Changing a nanobody against a Lactobacillus DegV family protein

The target was a DegV family protein from Lactobacillus.

Target sequence: MKIALVTDSTSVLTDQEVKDNNINVVPIPVIVGDKEYLEGVNITSAELFEKQKQGAAFPKTSQPSMGQMIELCNKLHGEGYEAIIAITLSSGISGFYQNMVNMAHNNPEYNLYPYDSKMTVRLQGYLVLAAARMIKMAWNQKLF

Starting nanobody, numbered sequentially along its chain: EVQLVESGGGLVQAGGSLRLSCVASGIDIEHAMLAWYRQPPGNERDWVATIFSTLILYADSVKGRFTVSRDNAKNTLYLQMNSLEPEDTATYYCWDPENEIWGQGTLVTVSS

Here is the predicted structure of the unmutated complex.
């Protein structure tokens, strides 16, 4: 079974980790003061930290649009992925998990499995890397 | 400290059944991502099955014969093995990829 792994940008995975593990990262808008940014697209974690040092308000996050997620799932389905695991930031601080549950229910053809990390930032990232190891071992167990 | 302890291995004739247990401590089985692996004598460890949220995946060699389940009250992962064949002879391990912890294993021997 070919399995796609999806997470949001609040996982704070490095570019190398994303490449090495074939992870699909969905950008989440980050609001600093009155300006909106997409972490991993037009702002880095370092730049965000520098803005905070300069007295910017604490950043807030939102969630990816349903259109973004439908487009990604269509792309992954078209690439031959038979299942999609989406590891989201905590449902305690975002509606993203519940939106993915609703999407999985309404679009059974995606074979979408949302997973509530119940965490964010680096702890969410570690969980994603653990899932990547399990997927690799399920597909490539006899190669190494 | 995370620990995984397998049990339930033994000698069984071909066509028989066994149920293996993996008792976890230091983690909550309900939320864990866990896998079963097996190491045939003189060979590398082979993937058997994975439980990942509501998704359960099986190696092609065991589909339809093996079933994974869990008992959250006992913090235990199970591997029900039916229609056993001599090639199922191996030491069976459970594995926690998040903590990178293996159990000590339980030996299953399937005789002809």
């Amino acid at each position: 079974m070919k399995i796609a792994l999806v997470t949001d940008s609040t996982s704070v995975l490095t570019d190398q980790e994303v490449k090495d593990n074939n992870i699909n990262v969905v950008p989440i808008p980050v609001i600093v003061g009155d300006k909106e940014y997409l972490e991993g697209v037009n702002i880095t974690s370092a730049e965000l930290f520098e803005k905070q040092k300069q007295g910017a308000a604490f950043p807030k996050t939102s969630q990816p649009s349903m259109g973004q997620m439908i487009e990604l799932c269509n792309k992954l389905h078209g690439e031959g992925y038979e299942a999609i695991i989406a590891i989201t930031l905590s449902s305690g601080i975002s509606g993203f998990y519940q939106n993915m549950v609703n999407m999985a229910h309404n679009n059974p053809e995606y074979n979408l499995y949302p997973y509530d990390s119940k965490m964010t930032v680096r702890l969410q990232g570690y969980l994603v890397l653990a899932a990547a190891r399990m997927i690799k071992m399920a597909w490539n167990q006899k190669l190494f | 400290e995370v620990q995984l302890v397998e049990s339930g291995g033994g000698l069984v004739q071909a066509g028989g059944s066994l149920r293996l247990s993996c008792v976890a401590s230091g983690i909550d089985i309900e939320h864990a991502m866990l896998a079963w692996y097996r190491q045939p004598p003189g060979n590398e460890r082979d993937w058997v099955a994975t439980i990942f949220s509501t998704l359960i995946l099986y190696a092609d060699s065991v589909k339809g014969r093996f079933t994974v389940s869990r008992d959250n009250a006992k913090n235990t992962l199970y591997l029900q093995m039916n229609s056993l064949e001599p090639e199922d002879t191996a030491t069976y391990y459970c594995w926690d990829p998040e903590n990178e912890i293996w159990g000590q294993g339980t030996l299953v021997t399937v005789s002809s």

Every structure and outcome here came from computational prediction, and none was measured experimentally.

The first design made the changes F52L and L55F in the binder's CDR2 loop. Phe52 had rested against target Ile85, Ile87, Tyr115 and Ala131, and binder Leu55 against target Ile85 and Tyr113. After both changes, the binder was predicted to bind about as before, so the starting sequence remained the template, the best design so far and the basis for the next. Leu52 kept only target Tyr115, while binder Phe55 added target Ala83, so gains may have offset losses.

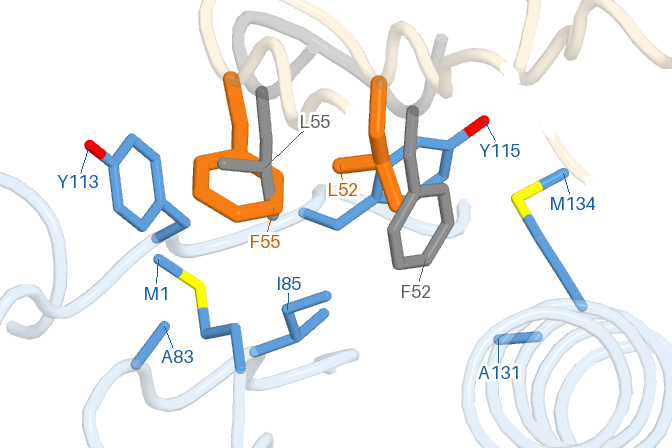
F52L and L55F, with old side chains gray, new ones orange, and target residues including Ile85, Tyr113 and Tyr115 blue. Only one of the repeated predictions is pictured each time, with dashes for its possible hydrogen bonds; some don't hold up in repeat predictions, and the text doesn't count them.

The next design combined M33V and A35V in CDR1. Binder Met33 had lain along target helix residues Leu127, Ala130, Ala131 and Met134, and binder Ala35 had grazed that methionine. With the template as the baseline, the pair lowered predicted affinity and was dropped. No reliable pose emerged, though valine may have been too short to replace methionine.

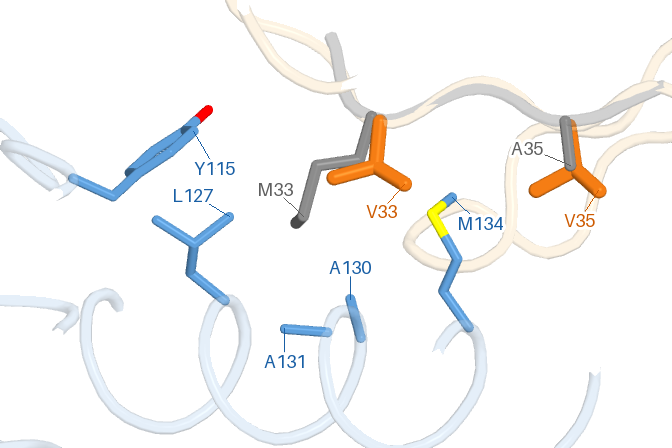
M33V and A35V, overlaid on the template's pose, near target Leu127, Ala130 and Met134.

W95L and E100Y altered CDR3, where Trp95 had leaned on target Met137 and binder Glu100 had brushed target Arg133. This variant was expected to bind more weakly than the template. Its placement was uncertain, leaving no contacts to explain the result.

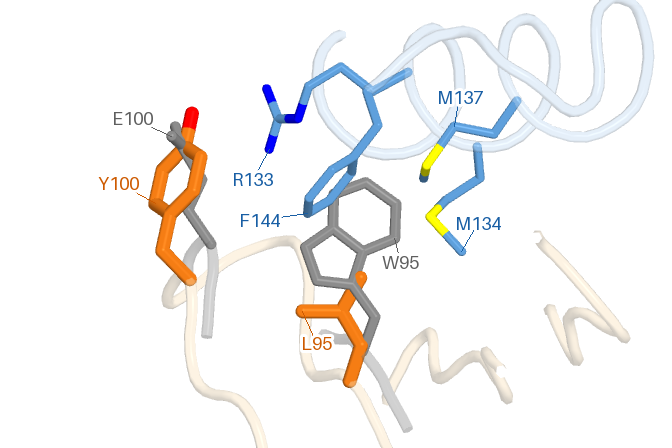
W95L and E100Y beside target Arg133, Met134 and Met137.

P97K and E100D also fell in CDR3. Binder Pro97 had touched target Met134 and made a backbone hydrogen bond to target Arg133, which binder Glu100 only skimmed. The prediction was that this variant might well bind less tightly than the template. It had no dependable pose, but lysine's charge may have suited the largely nonpolar helix face poorly.

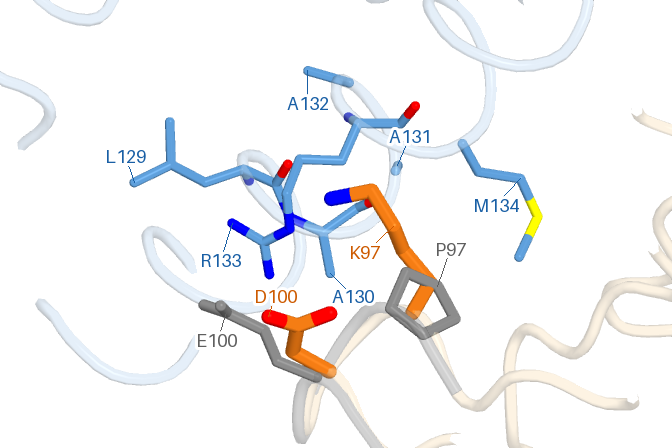
P97K and E100D, overlaid on the template's pose, near target Ala130, Arg133 and Met134.

Another design joined S53Q and I56V in CDR2 with P97L. Binder Ser53 had touched target Tyr115, binder Ile56 had lacked a steady partner, and binder Pro97 had met target Arg133 and Met134. In the model, the variant seemed to bind more strongly, and it became the template. The pose shifted, and binder His31 lost its backbone hydrogen bond to target Tyr115. Binder Leu97 settled against target Tyr115, Leu127, Ala130 and Ala131, while binder Gln53 met target Tyr113 and hydrogen-bonded to the backbone of target Pro114. Leucine plausibly suited its hydrophobic patch, though no single change could be credited.

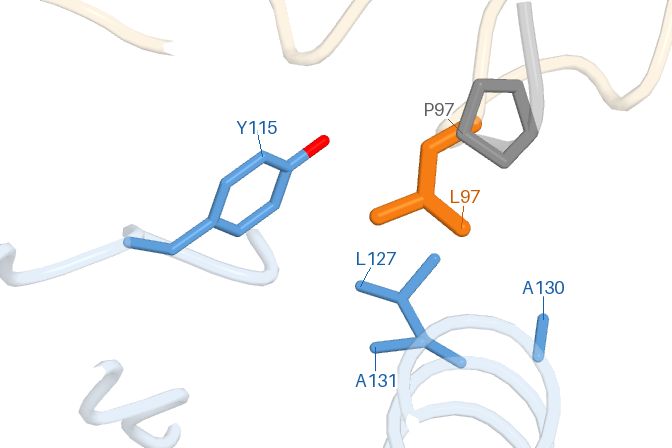
P97L, with the old binder overlaid on the new pose, near target Tyr115, Leu127, Ala130 and Ala131.

Q53D and T54S replaced two hydrogen-bonding binder residues, Gln53 and Thr54, whose target partners had been Pro114 and Tyr113 respectively. After these changes, predicted binding was much as before, and the template stayed. Both new residues retained some contact with target Tyr113 but neither hydrogen bond survived, suggesting that those bonds added little.

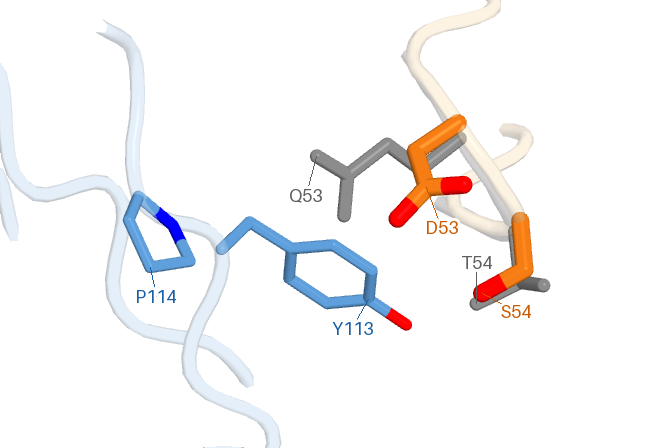
Q53D and T54S beside target Tyr113 and Pro114.

Q53H came next, with E98A in CDR3. Binder Gln53 had engaged target Tyr113 and Pro114, while binder Glu98 had only skirted target Tyr115, Lys118 and Leu127. Relative to the template, the pair raised computed affinity, and both changes were carried forward. Binder His53 lay against target Tyr113 without the former hydrogen bond, and binder Ala98 remained peripheral. The contacts did not clearly explain the gain.

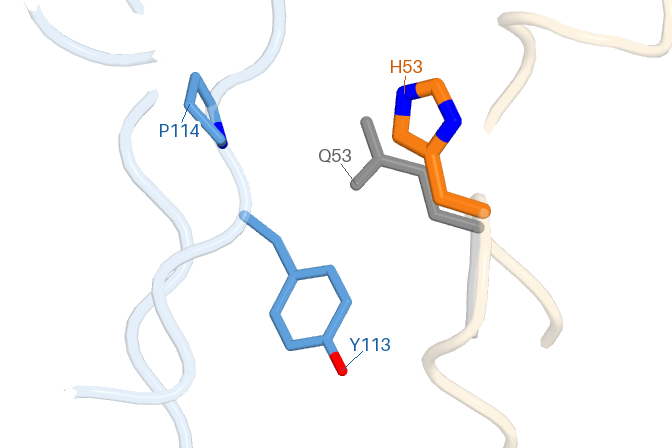
Q53H beside target Tyr113 and Pro114.

M33Q, L57N and A98Y spanned all three binder loops. Met33 had contacted target Ile85, Tyr115 and Met134, binder Leu57 had covered target Met1 and Ile3, and binder Ala98 had grazed target Tyr115 and Leu127. The variant was expected to bind far more weakly than the template. It could not be placed reliably. Polar amides may have been costly against nonpolar partners, or tyrosine too bulky.

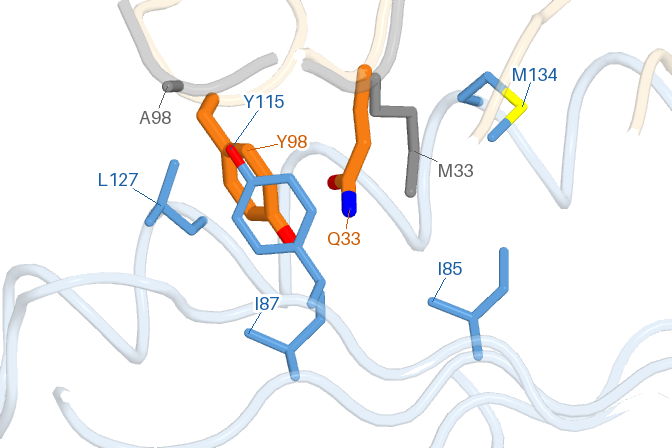
A98Y and M33Q, overlaid on the template's pose, near target Ile85, Tyr115 and Leu127.

The following design carried M33I, F52L and A98D. Binder Met33 and Ala98 had the contacts just described, and binder Phe52 had spanned target Tyr113, Pro114 and Tyr115. By prediction, it might well bind far less tightly than the template. No trustworthy pose resulted, so the loss of methionine's reach or phenylalanine's ring was only a possible cause.

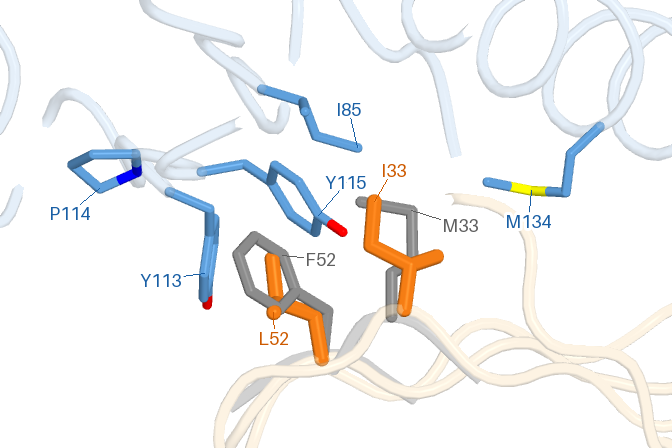
F52L and M33I, overlaid on the template's pose, near target Ile85, Tyr113 and Tyr115.

F52L was then paired with T54R. Binder Phe52 had covered target Tyr113 through Tyr115, and binder Thr54 had hydrogen-bonded to target Tyr113. The modelled variant seemed to bind less strongly than the template. Leu52 kept both target tyrosines but lost the proline between them, and binder Arg54 made only glancing contact. Thinner packing on this target strand may have been responsible.

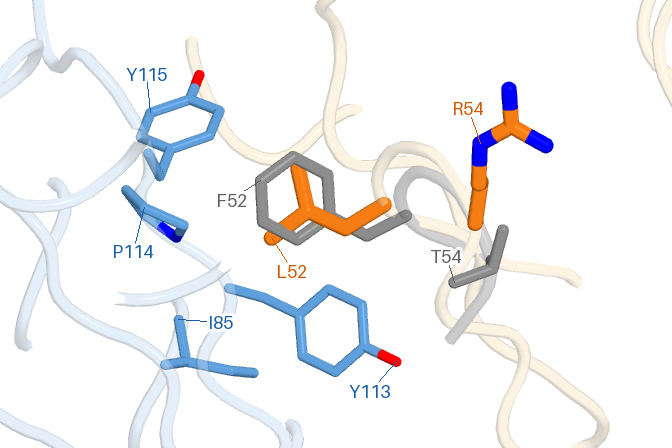
F52L and T54R beside target Tyr113, Pro114 and Tyr115.

F52R and L97F changed binder Phe52, on that same strand, and binder Leu97, which had nestled against target Tyr115, Ala130 and Ala131. After these changes, the binder was predicted to bind far more loosely. Its position was unresolved. Burying arginine's charge, or fitting a rigid ring into leucine's space, could each have been unfavorable.

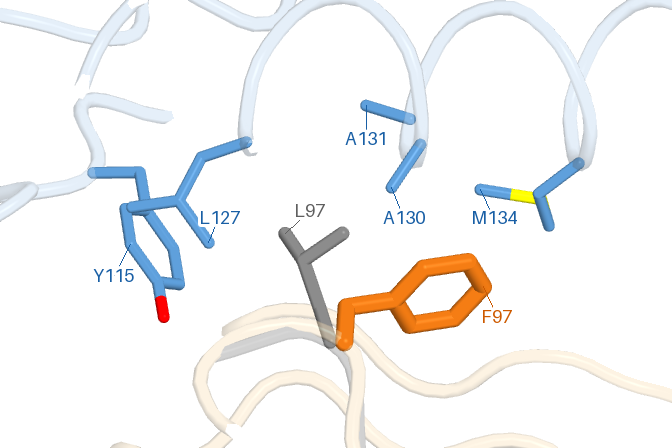
L97F, overlaid on the template's pose, near target Tyr115, Ala130 and Ala131.

T50V, L55Y and A98L followed. In CDR2, Thr50 had touched target Met134, and binder Leu55 had met target Met1, Ile85 and Tyr113. Binder Ala98 had just reached target Tyr115 and Leu127. Against the template, the three changes sharply lowered predicted affinity. Without a credible pose the cause stayed unclear, though larger side chains at binder positions 55 and 98 may have crowded the interface.

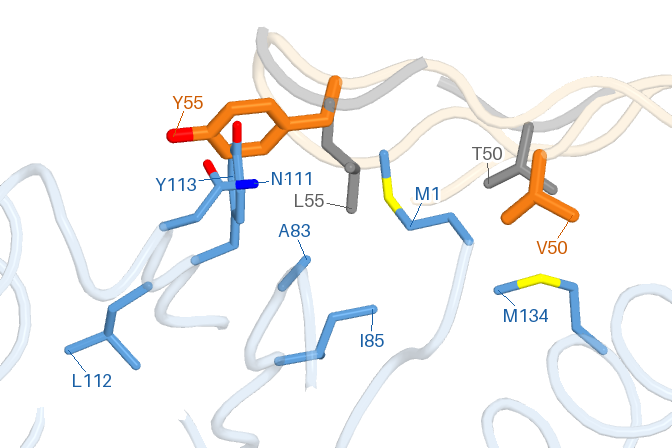
L55Y and T50V, overlaid on the template's pose, near target Met1, Ile85, Tyr113 and Met134.

L97E and E100Q moved a negative charge along CDR3. Binder Leu97 had contacted target Tyr115, Ala130 and Ala131, and binder Glu100 had formed a salt bridge with target Arg133. Compared with the template, the variant was expected to bind more weakly. The pose shifted, binder Glu97 took over the salt bridge, and binder Gln100 had no lasting contact. The relocated ion pair apparently did not make up for lost hydrophobic packing.

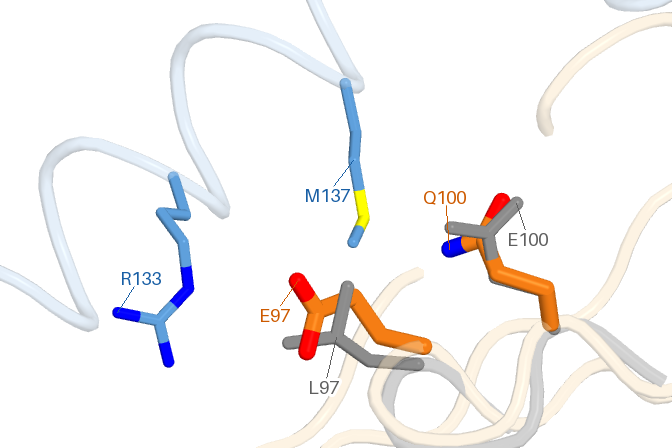
L97E and E100Q, with the old binder overlaid on the new pose, near target Arg133 and Met137.

T50N and L55I replaced binder Thr50, which had adjoined target Met134, and binder Leu55, which had touched target Met1, Ile85 and Tyr113. The computation indicated that this variant might well bind far less tightly than the template. Binder Asn50 added a hydrogen bond to the backbone of target Met134, and binder Ile55 traded target Met1 for Ala83. Meanwhile binder Leu97 lost target Tyr115 and binder Glu100 lost its salt bridge, which perhaps outweighed the new bond.

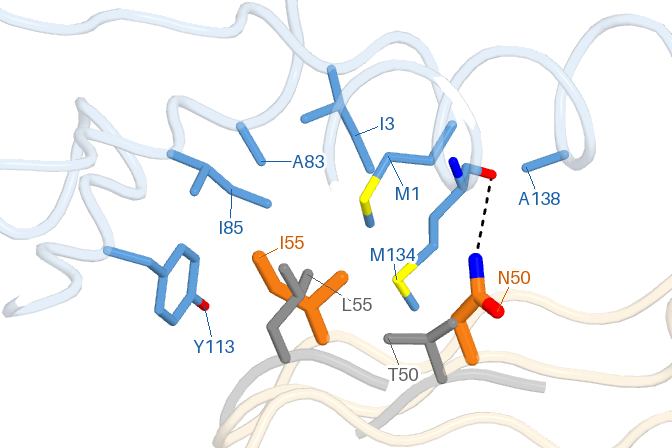
L55I and T50N beside target Met1, Ala83, Ile85 and Met134.

T54K and L57R put two positive charges into CDR2. Binder Thr54 had hydrogen-bonded to target Tyr113, and binder Leu57 had rested on target Met1 and Ile3. In the model, this variant seemed to bind far more strongly, and it became the template. Binder Lys54 lay against target Tyr113, while binder Arg57 contacted target Ala138 and Trp139 and hydrogen-bonded to that alanine's backbone. Binder Thr50 and Leu55 also gained target Trp139. Arginine's long stem and hydrogen-donating tip may have suited the end of this helix, although its effect was not separated from lysine's.

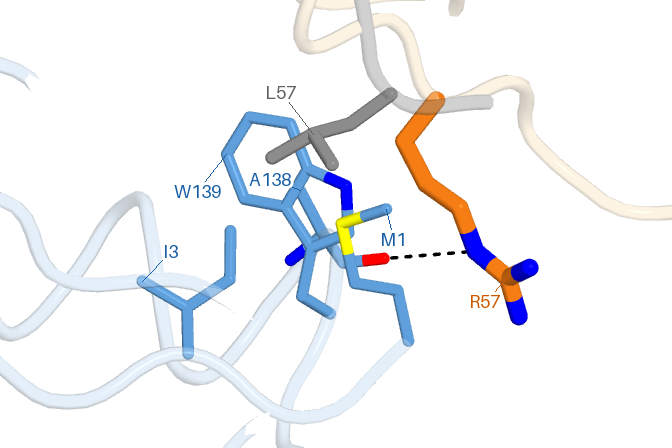
L57R beside target Met1, Ile3, Ala138 and Trp139.

On this template, F52L was combined with L97F. Binder Phe52 had touched target Ile85, Tyr113 and Tyr115, and binder Leu97 had met target Tyr115, Leu127, Ala130 and Ala131. After the changes, predicted binding was far looser. In a shifted pose, binder Leu52 contacted target Ile85, Met134 and Ile135, and binder Phe97 moved to target Met134 and Met137. Both had left the target tyrosines, suggesting that shape mattered as well as hydrophobicity.

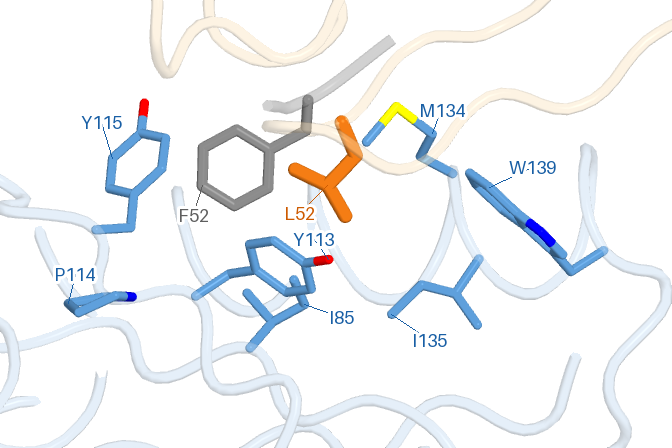
F52L beside target Ile85, Tyr113, Tyr115, Met134 and Ile135.

F52L was also tried with R57I. Binder Phe52 had bridged target Ile85, Tyr113 and Tyr115, and binder Arg57 had held target Ala138 and Trp139. With the template as the baseline, the pair greatly lowered computed affinity. Binder Leu52 lost target Tyr115, binder Ile57 turned to target Met1 and Ile3, and binder Thr50 and Leu55 let go of target Trp139. Losing the cluster around that tryptophan probably contributed.

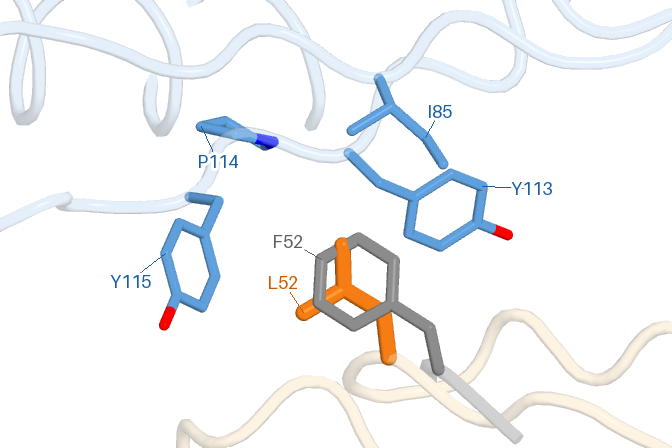
F52L beside target Ile85, Tyr113, Pro114 and Tyr115.

L97P and A98E restored two starting residues. Binder Leu97 had covered target Tyr115, Leu127, Ala130 and Ala131, and binder Ala98 had brushed the first two. The variant was expected to bind far more weakly than the template. It yielded no reliable pose, but compact, rigid proline may have been unable to fill leucine's place.

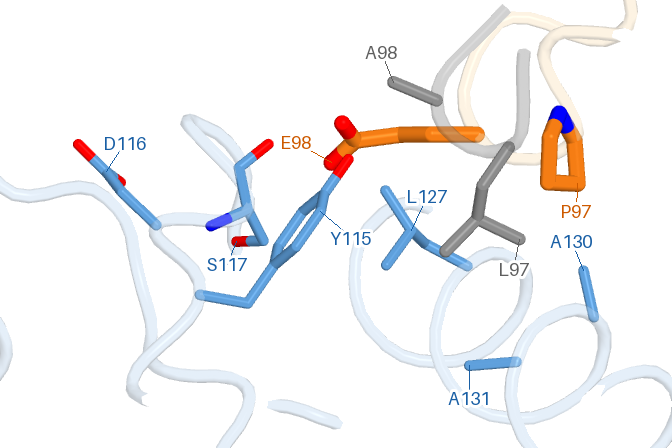
L97P and A98E, overlaid on the template's pose, near target Tyr115, Leu127 and Ala130.

The best design overall was the one that introduced T54K and L57R. It differed from the start by S53H, T54K, I56V, L57R, P97L and E98A, and was predicted to bind far more tightly, with a confidently modelled interface.

Final sequence: EVQLVESGGGLVQAGGSLRLSCVASGIDIEHAMLAWYRQPPGNERDWVATIFHKLVRYADSVKGRFTVSRDNAKNTLYLQMNSLEPEDTATYYCWDLANEIWGQGTLVTVSS

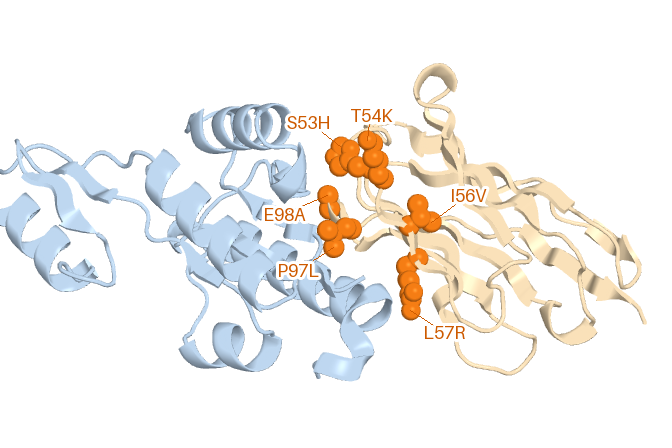
The whole final complex, with the target pale blue, the binder pale orange, and side chains that differ from the start as orange spheres.

The predictions favored a binder that covered the target's hydrophobic strand and helix surfaces together. Binder Phe52 and Leu55 lay over target Ile85 and Tyr113, and binder Leu97 linked target Tyr115 to the helix. Binder Met33, Tyr37, Trp47, Thr50 and Trp95 surrounded target Met134. At the edges, the predictions favored binder His53 and Lys54 against target Tyr113, and a long hydrogen-bond donor, binder Arg57, at target Ala138 and Trp139.

Because changes always came in groups, preferences at single binder positions remained inferences. They pointed to an aromatic ring at 52, leucine at 55 and 97, flexible methionine at 33, threonine at 50, tryptophan at 95 and small alanine at 98, with more freedom at 53. The predictions disfavored designs with charge, proline or phenylalanine at 97, branched or polar replacements at 33, shorter side chains at 57, and, once Leu97 was in place, loss of the ring at 52.